Student: What is the target, and where is its site?

Tutor: It is AF_0556, a putative sulfur carrier protein from Archaeoglobus fulgidus. The site spans a loop and neighbouring helices.

Student: The target sequence is: MVVVDARGSYCPGPLMEMIKTLKQVEVGEVVEVLSSDESSAKDIPEWVKKAGHELVEVKKEEDYWRIVVKKLK

The starting nanobody is: QVQLVESGGGLVQAGGSLRLSCAASGLNSDEYMFAWFRRAPGKEREFVAAIIPAIGFTYYADSVKGRFTISRDHAKNTVSLQMNSLRPEDTAVYYCAAVSLDNAFGARNPNLYDYWGQGTRVTVSA

Backbone model:
């Protein structure tokens, strides 16, 4: 599992960091994105579904979102 | 040699519509995030909307959601802002801006954008 800590970034920064990481990993790899930006909880799931990857988890932690994605293609 | 040139500003009555265009040259629009900002007299520059054409991402300020639509029109390297249901508080100079996707860390922060147009004036009369 690869961790993308984007908690210093704002929309669309967390999404862009995740996309960059997804391009660098193999199919089947799991990527965890950490984001303090509230829009990430909507923007990342929407993009993941459109791009044909698997949305494994969206969880609000105390002061950030944890979003887990599996690369399918 | 990057240039952004806005057009389409003008005078319109409240409730009316305008469409702004930003012609980009010297860059590949698929490698950039584009945004519209506006500056009303006596105010700071305010974020309006952003688009990342390569992934179809759009993002709007709350004050314009549902009224404004940012898009890349079919004429490649041209970003547009369709402004409907205009209000007097939308009166401002509107600026097109661009930043490389490698540096797209926050659409709302004007200091992150590397390229700016000259601006186009929009006046909305009551």
């Amino acid at each position: 599992m690869v961790v993308v800590d984007a908690r210093g970034s704002y929309c669309p920064g967390p999404l862009m960091e995740m996309i960059k990481t997804l391009k660098q990993v193999e199919v089947g790899e799991v990527v965890e994105v950490l984001s303090s930006d509230e829009s990430s909880a909507k923007d990342i799931p929407e993009w993941v579904k459109k791009a044909g990857h698997e949305l494994v988890e969206v969880k609000k932690e105390e002061d950030y979102w944890r979003i887990v994605v599996k690369k399918l293609k | 040699q990057v240039q952004l040139v806005e057009s389409g500003g003008g005078l319109v009555q409240a409730g009316g519509s305008l469409r702004l265009s930003c012609a980009a040259s010297g860059l590949n629009s698929d490698e950039y995030m584009f945004a519209w900002f506006r500056r009303a007299p006596g105010k700071e520059r305010e974020f309006v909307a952003a688009i990342i054409p390569a992934i179809g991402f759009t993002y709007y300020a709350d004050s314009v959601k549902g009224r404004f639509t940012i898009s890349r029109d079919h004429a490649k390297n041209t970003v547009s802002l369709q402004m409907n249901s205009l209000r007097p508080e939308d009166t401002a100079v509107y600026y097109c801006a661009a930043v490389s996707l490698d540096n797209a860390f926050g659409a709302r922060n004007p200091n992150l954008y590397d390229y700016w147009g000259q601006g186009t004036r929009v006046t909305v009369s009551a």

Tutor: Numbering runs sequentially along each chain, with no antibody scheme. The target loop covers S9 to P12, and its helices present residues including L15, M16, I19, D43 and W47. All structures and binding effects here are computed rather than measured, and may be mistaken.

Student: The first step makes I55L and F57N in the binder's CDR2. I55 lies against target I19 and W47, and F57 against C11, P12, L15 and D43. What happens?

Tutor: The pair is expected to hurt, so the start remains the running best. L55 keeps the old contacts, but N57 only grazes target L15 and D43. A small polar amide probably cannot replace the ring's packing.

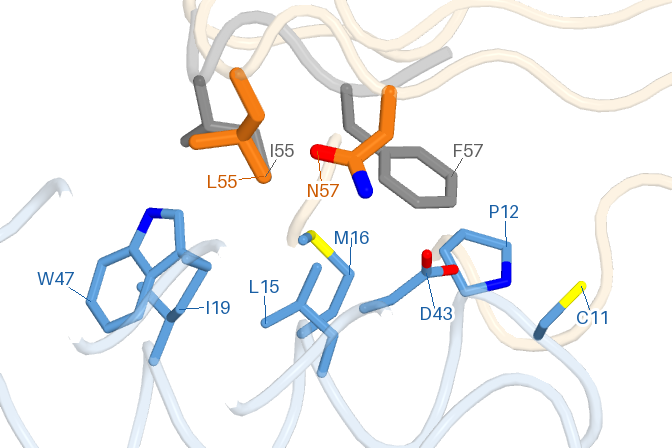
I55L and F57N near target L15, I19, D43 and W47, with old side chains gray, new ones orange and target residues blue. The close-ups each come from a single predicted structure, whose polar contacts are dashed; the text goes by what most predictions agree on, which may be fewer bonds.

Student: What about A104L and F105A in CDR3? The A104 backbone hydrogen-bonds to target G13, and the F105 backbone to S9 and Y10.

Tutor: These are expected to hurt and are dropped. L104 reaches target P12, but those hydrogen bonds disappear. The replacements may stop the two backbones lying close together.

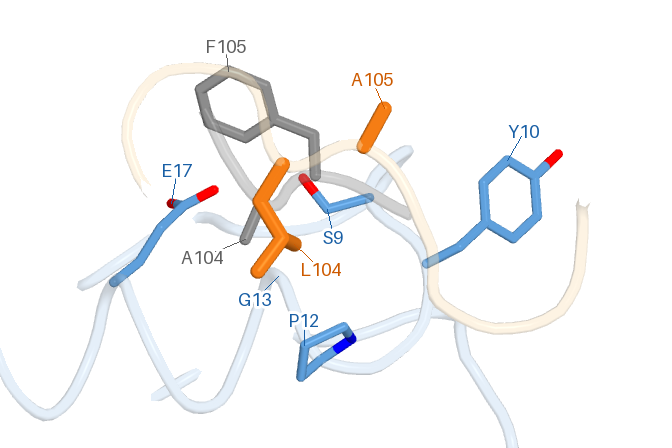
A104L and F105A beside target S9, Y10, P12 and G13.

Student: And M33F with I55L? Binder M33 touches target P12, while I55 meets I19 and W47 and bonds through its backbone to K50.

Tutor: Little change is expected, so neither stays. F33 still meets target P12, while L55 keeps only W47. Binder F57 moves its contacts toward target E46, W47 and K50, perhaps offsetting the losses.

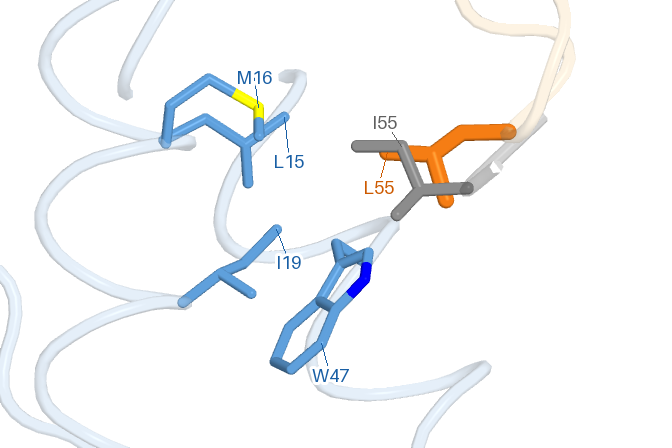
I55L among target L15, M16, I19 and W47.

Student: How about Y59F and G106M? Y59 rests on target C11, and G106 brushes Y10, C11 and P12.

Tutor: The expected effect is neutral, and the start stands. F59 keeps target C11 and M106 settles against Y10, but binder F105 loses its backbone bond to Y10. Gain and loss may cancel.

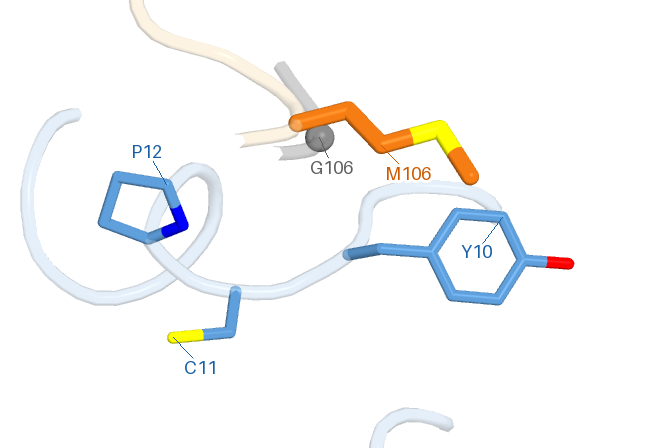
G106M beside target Y10, C11 and P12.

Student: Next come G56W and A107L. G56 skims target K50, and A107 shares a backbone hydrogen bond with C11.

Tutor: They are expected to make no real difference and are left out. W56 covers target W47, K50 and A51, and L107 adds packing against C11 and P12. Binder I52, F57 and Y59 lose contacts, however, which may erase the benefit.

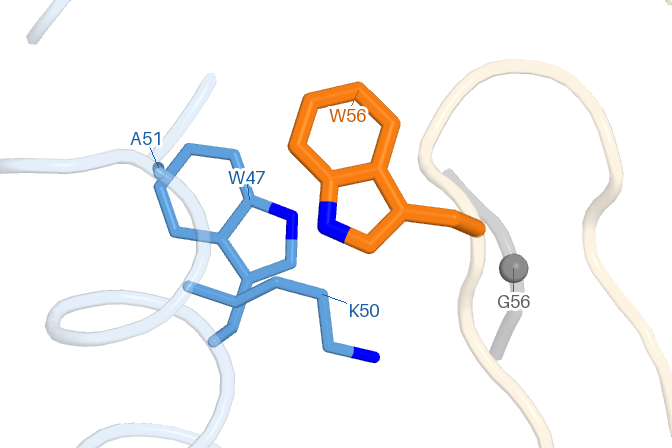
G56W beside target W47, K50 and A51.

Student: What of M33Y, F57L and F105N? M33 meets target P12, F57 spans the loop and helices, and F105 bonds to S9 and Y10.

Tutor: This step is expected to hurt badly and is discarded. No reliable bound arrangement emerges, so contacts cannot show which replacement is responsible.

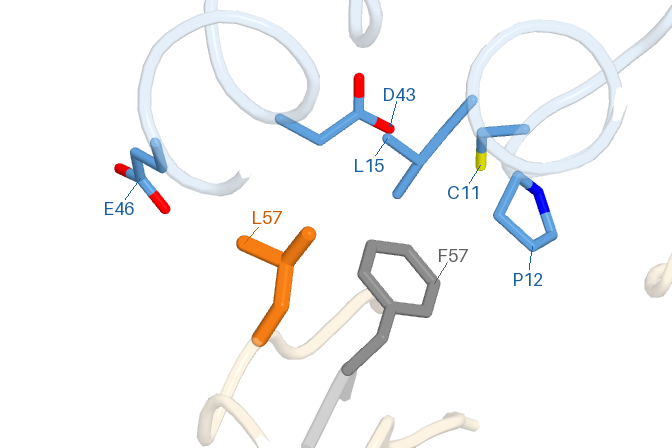
F57L near target C11, P12, L15 and D43.

Student: Then F57M and G106N? F57 contacts target C11, P12, L15 and D43, while G106 hardly reaches the loop.

Tutor: They are expected to help greatly, and both enter the running best. M57 lies across target L15, D43, E46 and W47, and N106 rests on Y10. Binder Y59 gains packing against target P12 and D43, plus a hydrogen bond to D43. Flexible, nonpolar methionine may fit the helices while leaving Y59 room, though neither replacement can be credited alone.

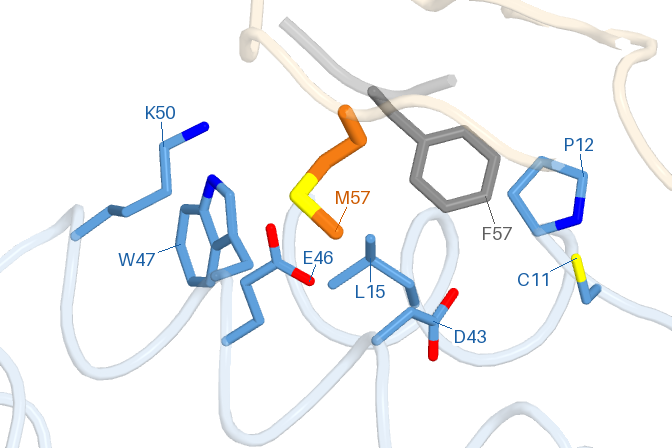
F57M among target L15, D43, E46 and W47.

Student: From there, what do N106W and A107W do? N106 touches target Y10, and A107 has its backbone bond to C11.

Tutor: They are expected to hurt severely, so the running best holds. The binder has no dependable placement, possibly because two bulky indole rings crowd the target loop.

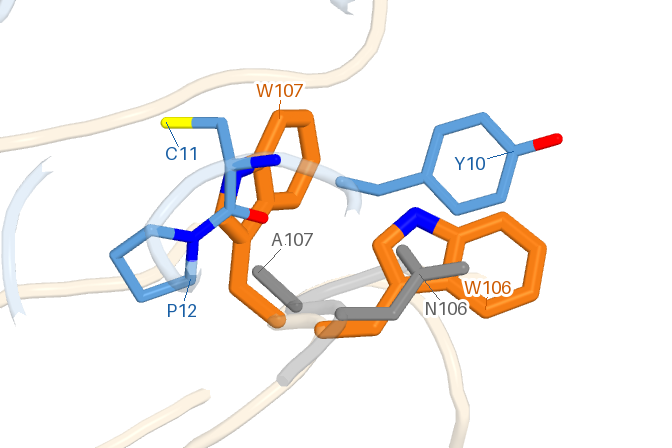
N106W and A107W beside target Y10, C11 and P12.

Student: Consider I55M, M57W and N106F. I55 meets target I19 and W47, M57 covers L15, D43, E46 and W47, and N106 meets Y10.

Tutor: The trio is expected to hurt greatly and is set aside. The modelled complex is too uncertain to read, so excess bulk is only a guess.

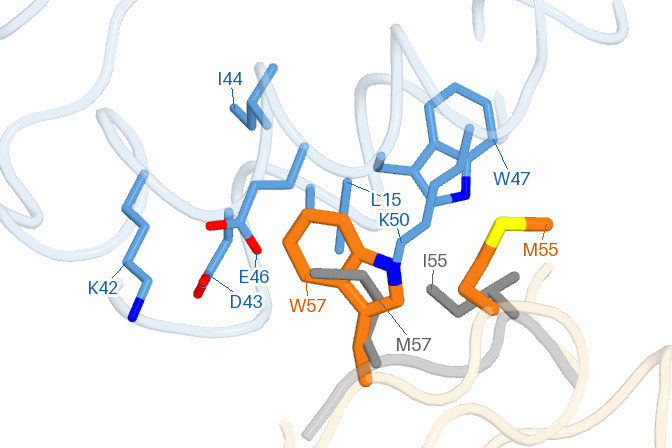
I55M and M57W near target L15, D43, E46 and W47.

Student: What about F105N and A107Y, whose old residues pair backbone to backbone with target Y10 and C11, respectively?

Tutor: This is expected to help slightly, and both carry forward. The two bonds survive, and Y107 adds packing against target C11 and P12. That may explain the small gain, although leucine made similar contacts in a neutral step.

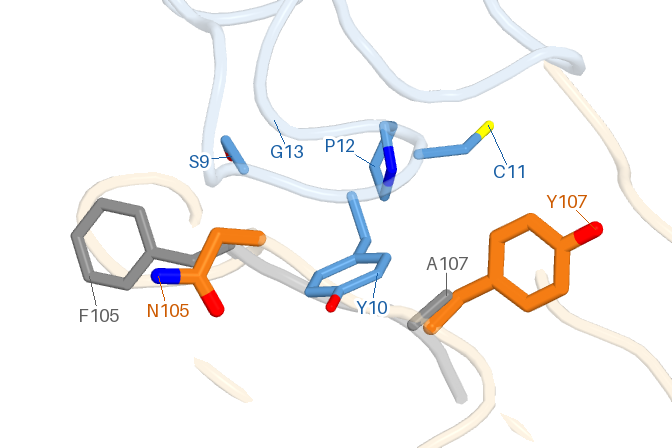
F105N and A107Y along target Y10, C11 and P12.

Student: And M57K with L101M? M57 sits across the target helices, including acidic D43, and L101 touches target M16.

Tutor: The combination is expected to hurt and is not kept. K57 forms a salt bridge with target D43 and a hydrogen bond to S39, while M101 meets L15 and I19. But the binder shifts, taking its M33 and I52 off target P12 and its I55 off I19. The charge pair apparently cannot repay that lost packing.

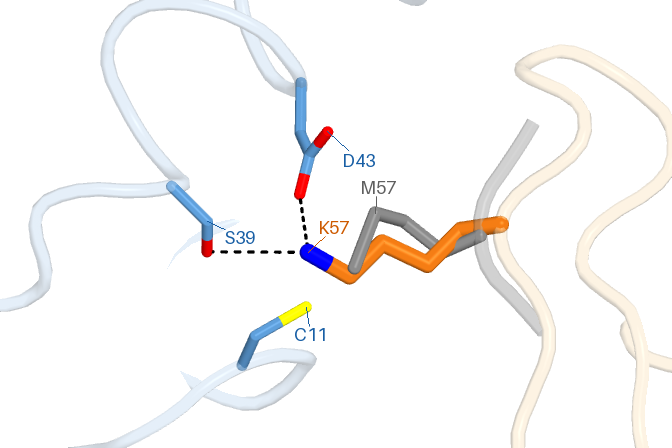
M57K near target C11, S39 and D43, with the old binder laid onto the new pose.

Student: How do G56E and M57R fare? The G56 backbone now bonds to target K50, and M57 contacts L15, D43, E46 and W47.

Tutor: They are expected to hurt substantially, so both go. In a shifted complex, R57 touches target C11 and forms a salt bridge with D43, while E56 finds no lasting partner. Packing against target P12 and I19 again suffers, a likely cause.

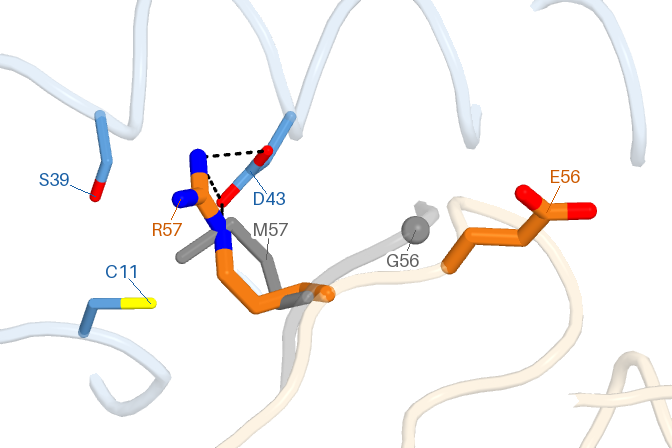
G56E and M57R near target C11, S39 and D43, with the old binder overlaid on the new pose.

Student: What about M33F and Y107F? M33 touches target P12, and Y107 lies against C11 and P12.

Tutor: These are expected to hurt a great deal, and neither stays. Both new rings keep the old contacts, though binder Y59 leaves target P12 and binder N105 changes how it bonds to Y10. The contacts do not explain so large a loss.

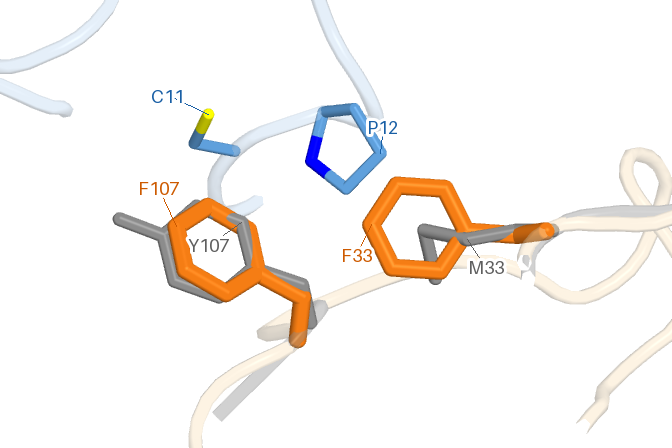
M33F and Y107F beside target C11 and P12.

Student: Suppose G56E comes with M57N, replacing the glycine bonded to target K50 and the methionine across the helices?

Tutor: That is expected to hurt heavily, leaving the running best unchanged. N57 hydrogen-bonds to target D43, E56 has no stable contact, and the binder shifts, losing the bond from its Y59 to D43. One polar link seems a poor substitute for broad packing, though G56E may share the blame.

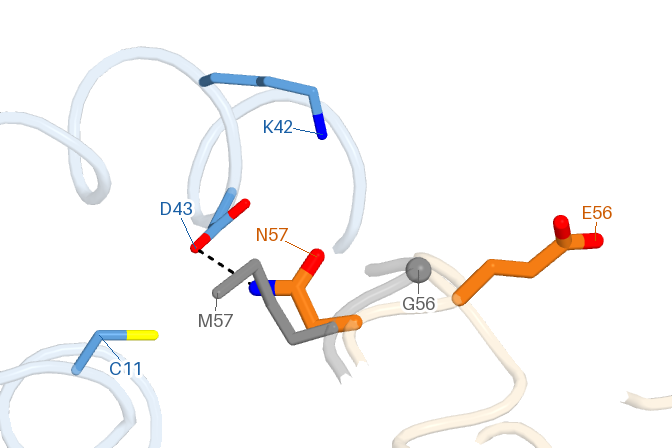
G56E and M57N near target C11, K42 and D43, with the old binder superimposed on the new pose.

Student: And L101M with A104W? L101 rests on target M16, while A104 now only skims P12, G13 and M16.

Tutor: The pair is expected to hurt greatly and is dropped. W104 presses against target G13 and M16, but M101 scarcely reaches M16. Binder M33 and Y59 lose target P12, and binder I55 loses W47. The large ring may wedge the surfaces apart.

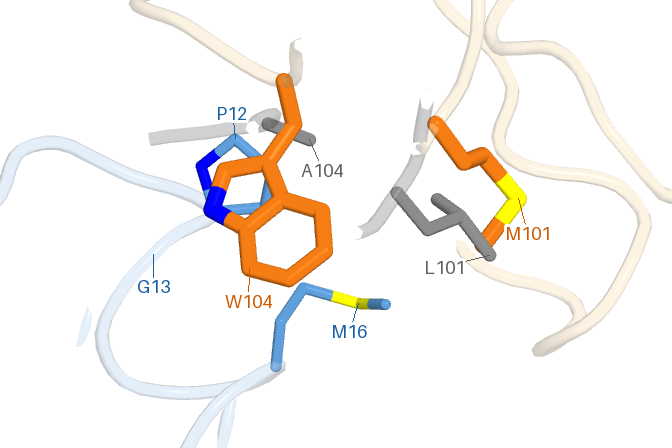
L101M and A104W near target P12, G13 and M16.

Student: What follows from M57Y, A104W and N105L? M57 spans the target helices, A104 grazes G13 and its surroundings, and N105 bonds to the Y10 backbone.

Tutor: Together they are expected to hurt severely, and none is retained. No trustworthy complex is predicted, so the cause stays open, though crowding at binder position 104 would fit earlier steps.

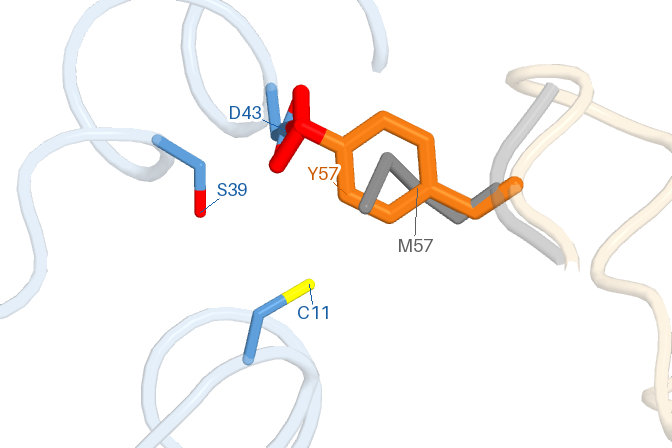
M57Y near target C11, S39 and D43.

Student: How about L101A, N105F and Y107M? L101 touches target M16, N105 bonds to Y10, and Y107 bonds to C11 while covering C11 and P12.

Tutor: This set is expected to help and becomes the running best. A101 nearly lets go of target M16, while F105 and M107 preserve their predecessors' contacts. Less bulk at 101 and 107 might let CDR3 settle, but the contacts do not establish why.

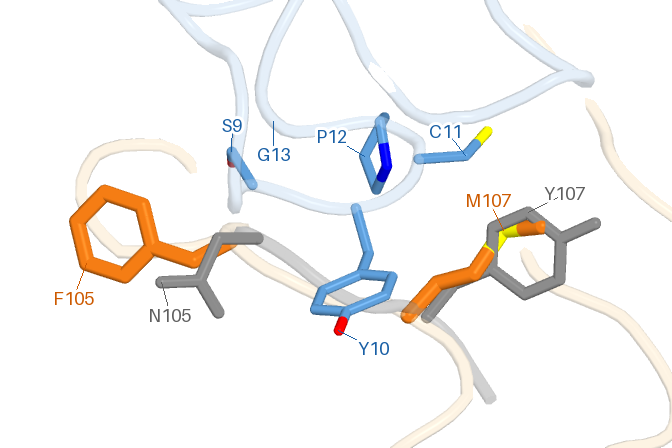
N105F and Y107M along target Y10, C11 and P12.

Student: What of I55K, A101W and N106I? I55 lies against target I19 and W47, A101 brushes M16, and N106 meets Y10.

Tutor: They are expected to hurt badly and are rejected. The binder cannot be placed with confidence. A charge against that nonpolar patch could be costly, as could the added bulk.

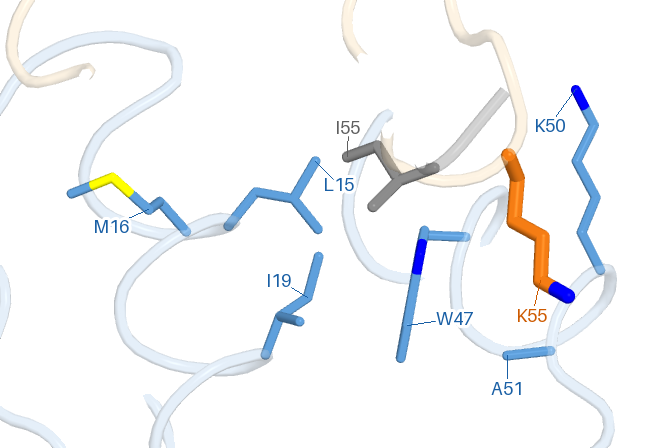
I55K near target L15, I19, W47 and K50.

Student: Which design is best overall?

Tutor: The one carrying F57M, L101A, G106N and A107M, with F105 restored. Its interface is confidently modelled, and it is predicted to bind far better than the start.

Its sequence is: QVQLVESGGGLVQAGGSLRLSCAASGLNSDEYMFAWFRRAPGKEREFVAAIIPAIGMTYYADSVKGRFTISRDHAKNTVSLQMNSLRPEDTAVYYCAAVSADNAFNMRNPNLYDYWGQGTRVTVSA

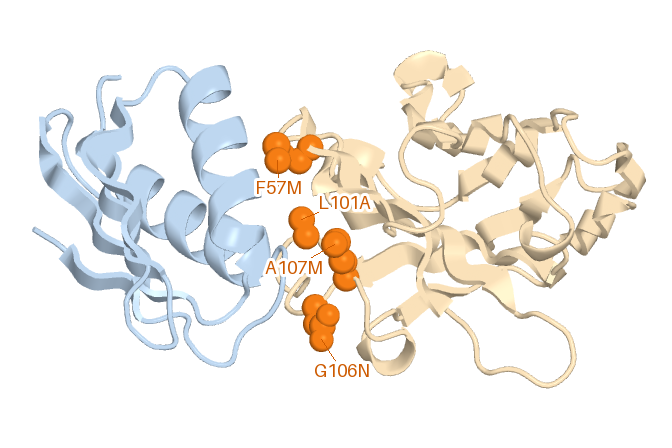
The whole final complex, with the target pale blue, the binder pale orange and side chains that differ from the start as orange spheres.

Student: So what does this target want from a binder?

Tutor: The predictions favor nonpolar CDR2 side chains on the helices: I55 against target I19 and W47, and flexible M57 across L15, D43, E46 and W47. Binder G56 offers its backbone to target K50, and the Y59 side chain hydrogen-bonds to D43 while joining binder M33 and I52 around target P12.

In CDR3, they favor backbone bonds from 104, 105 and 107 to target G13, Y10 and C11, respectively. The preferred side chains are small at 101 and 104, asparagine at 106 and methionine at 107, while 105 accepts phenylalanine or asparagine.

They disfavor charged or small polar residues at 57, even when these bond to target D43, along with bulk at 104 and tryptophan at the CDR3 positions tried. Since the replacements came in groups, each single-position preference remains an inference.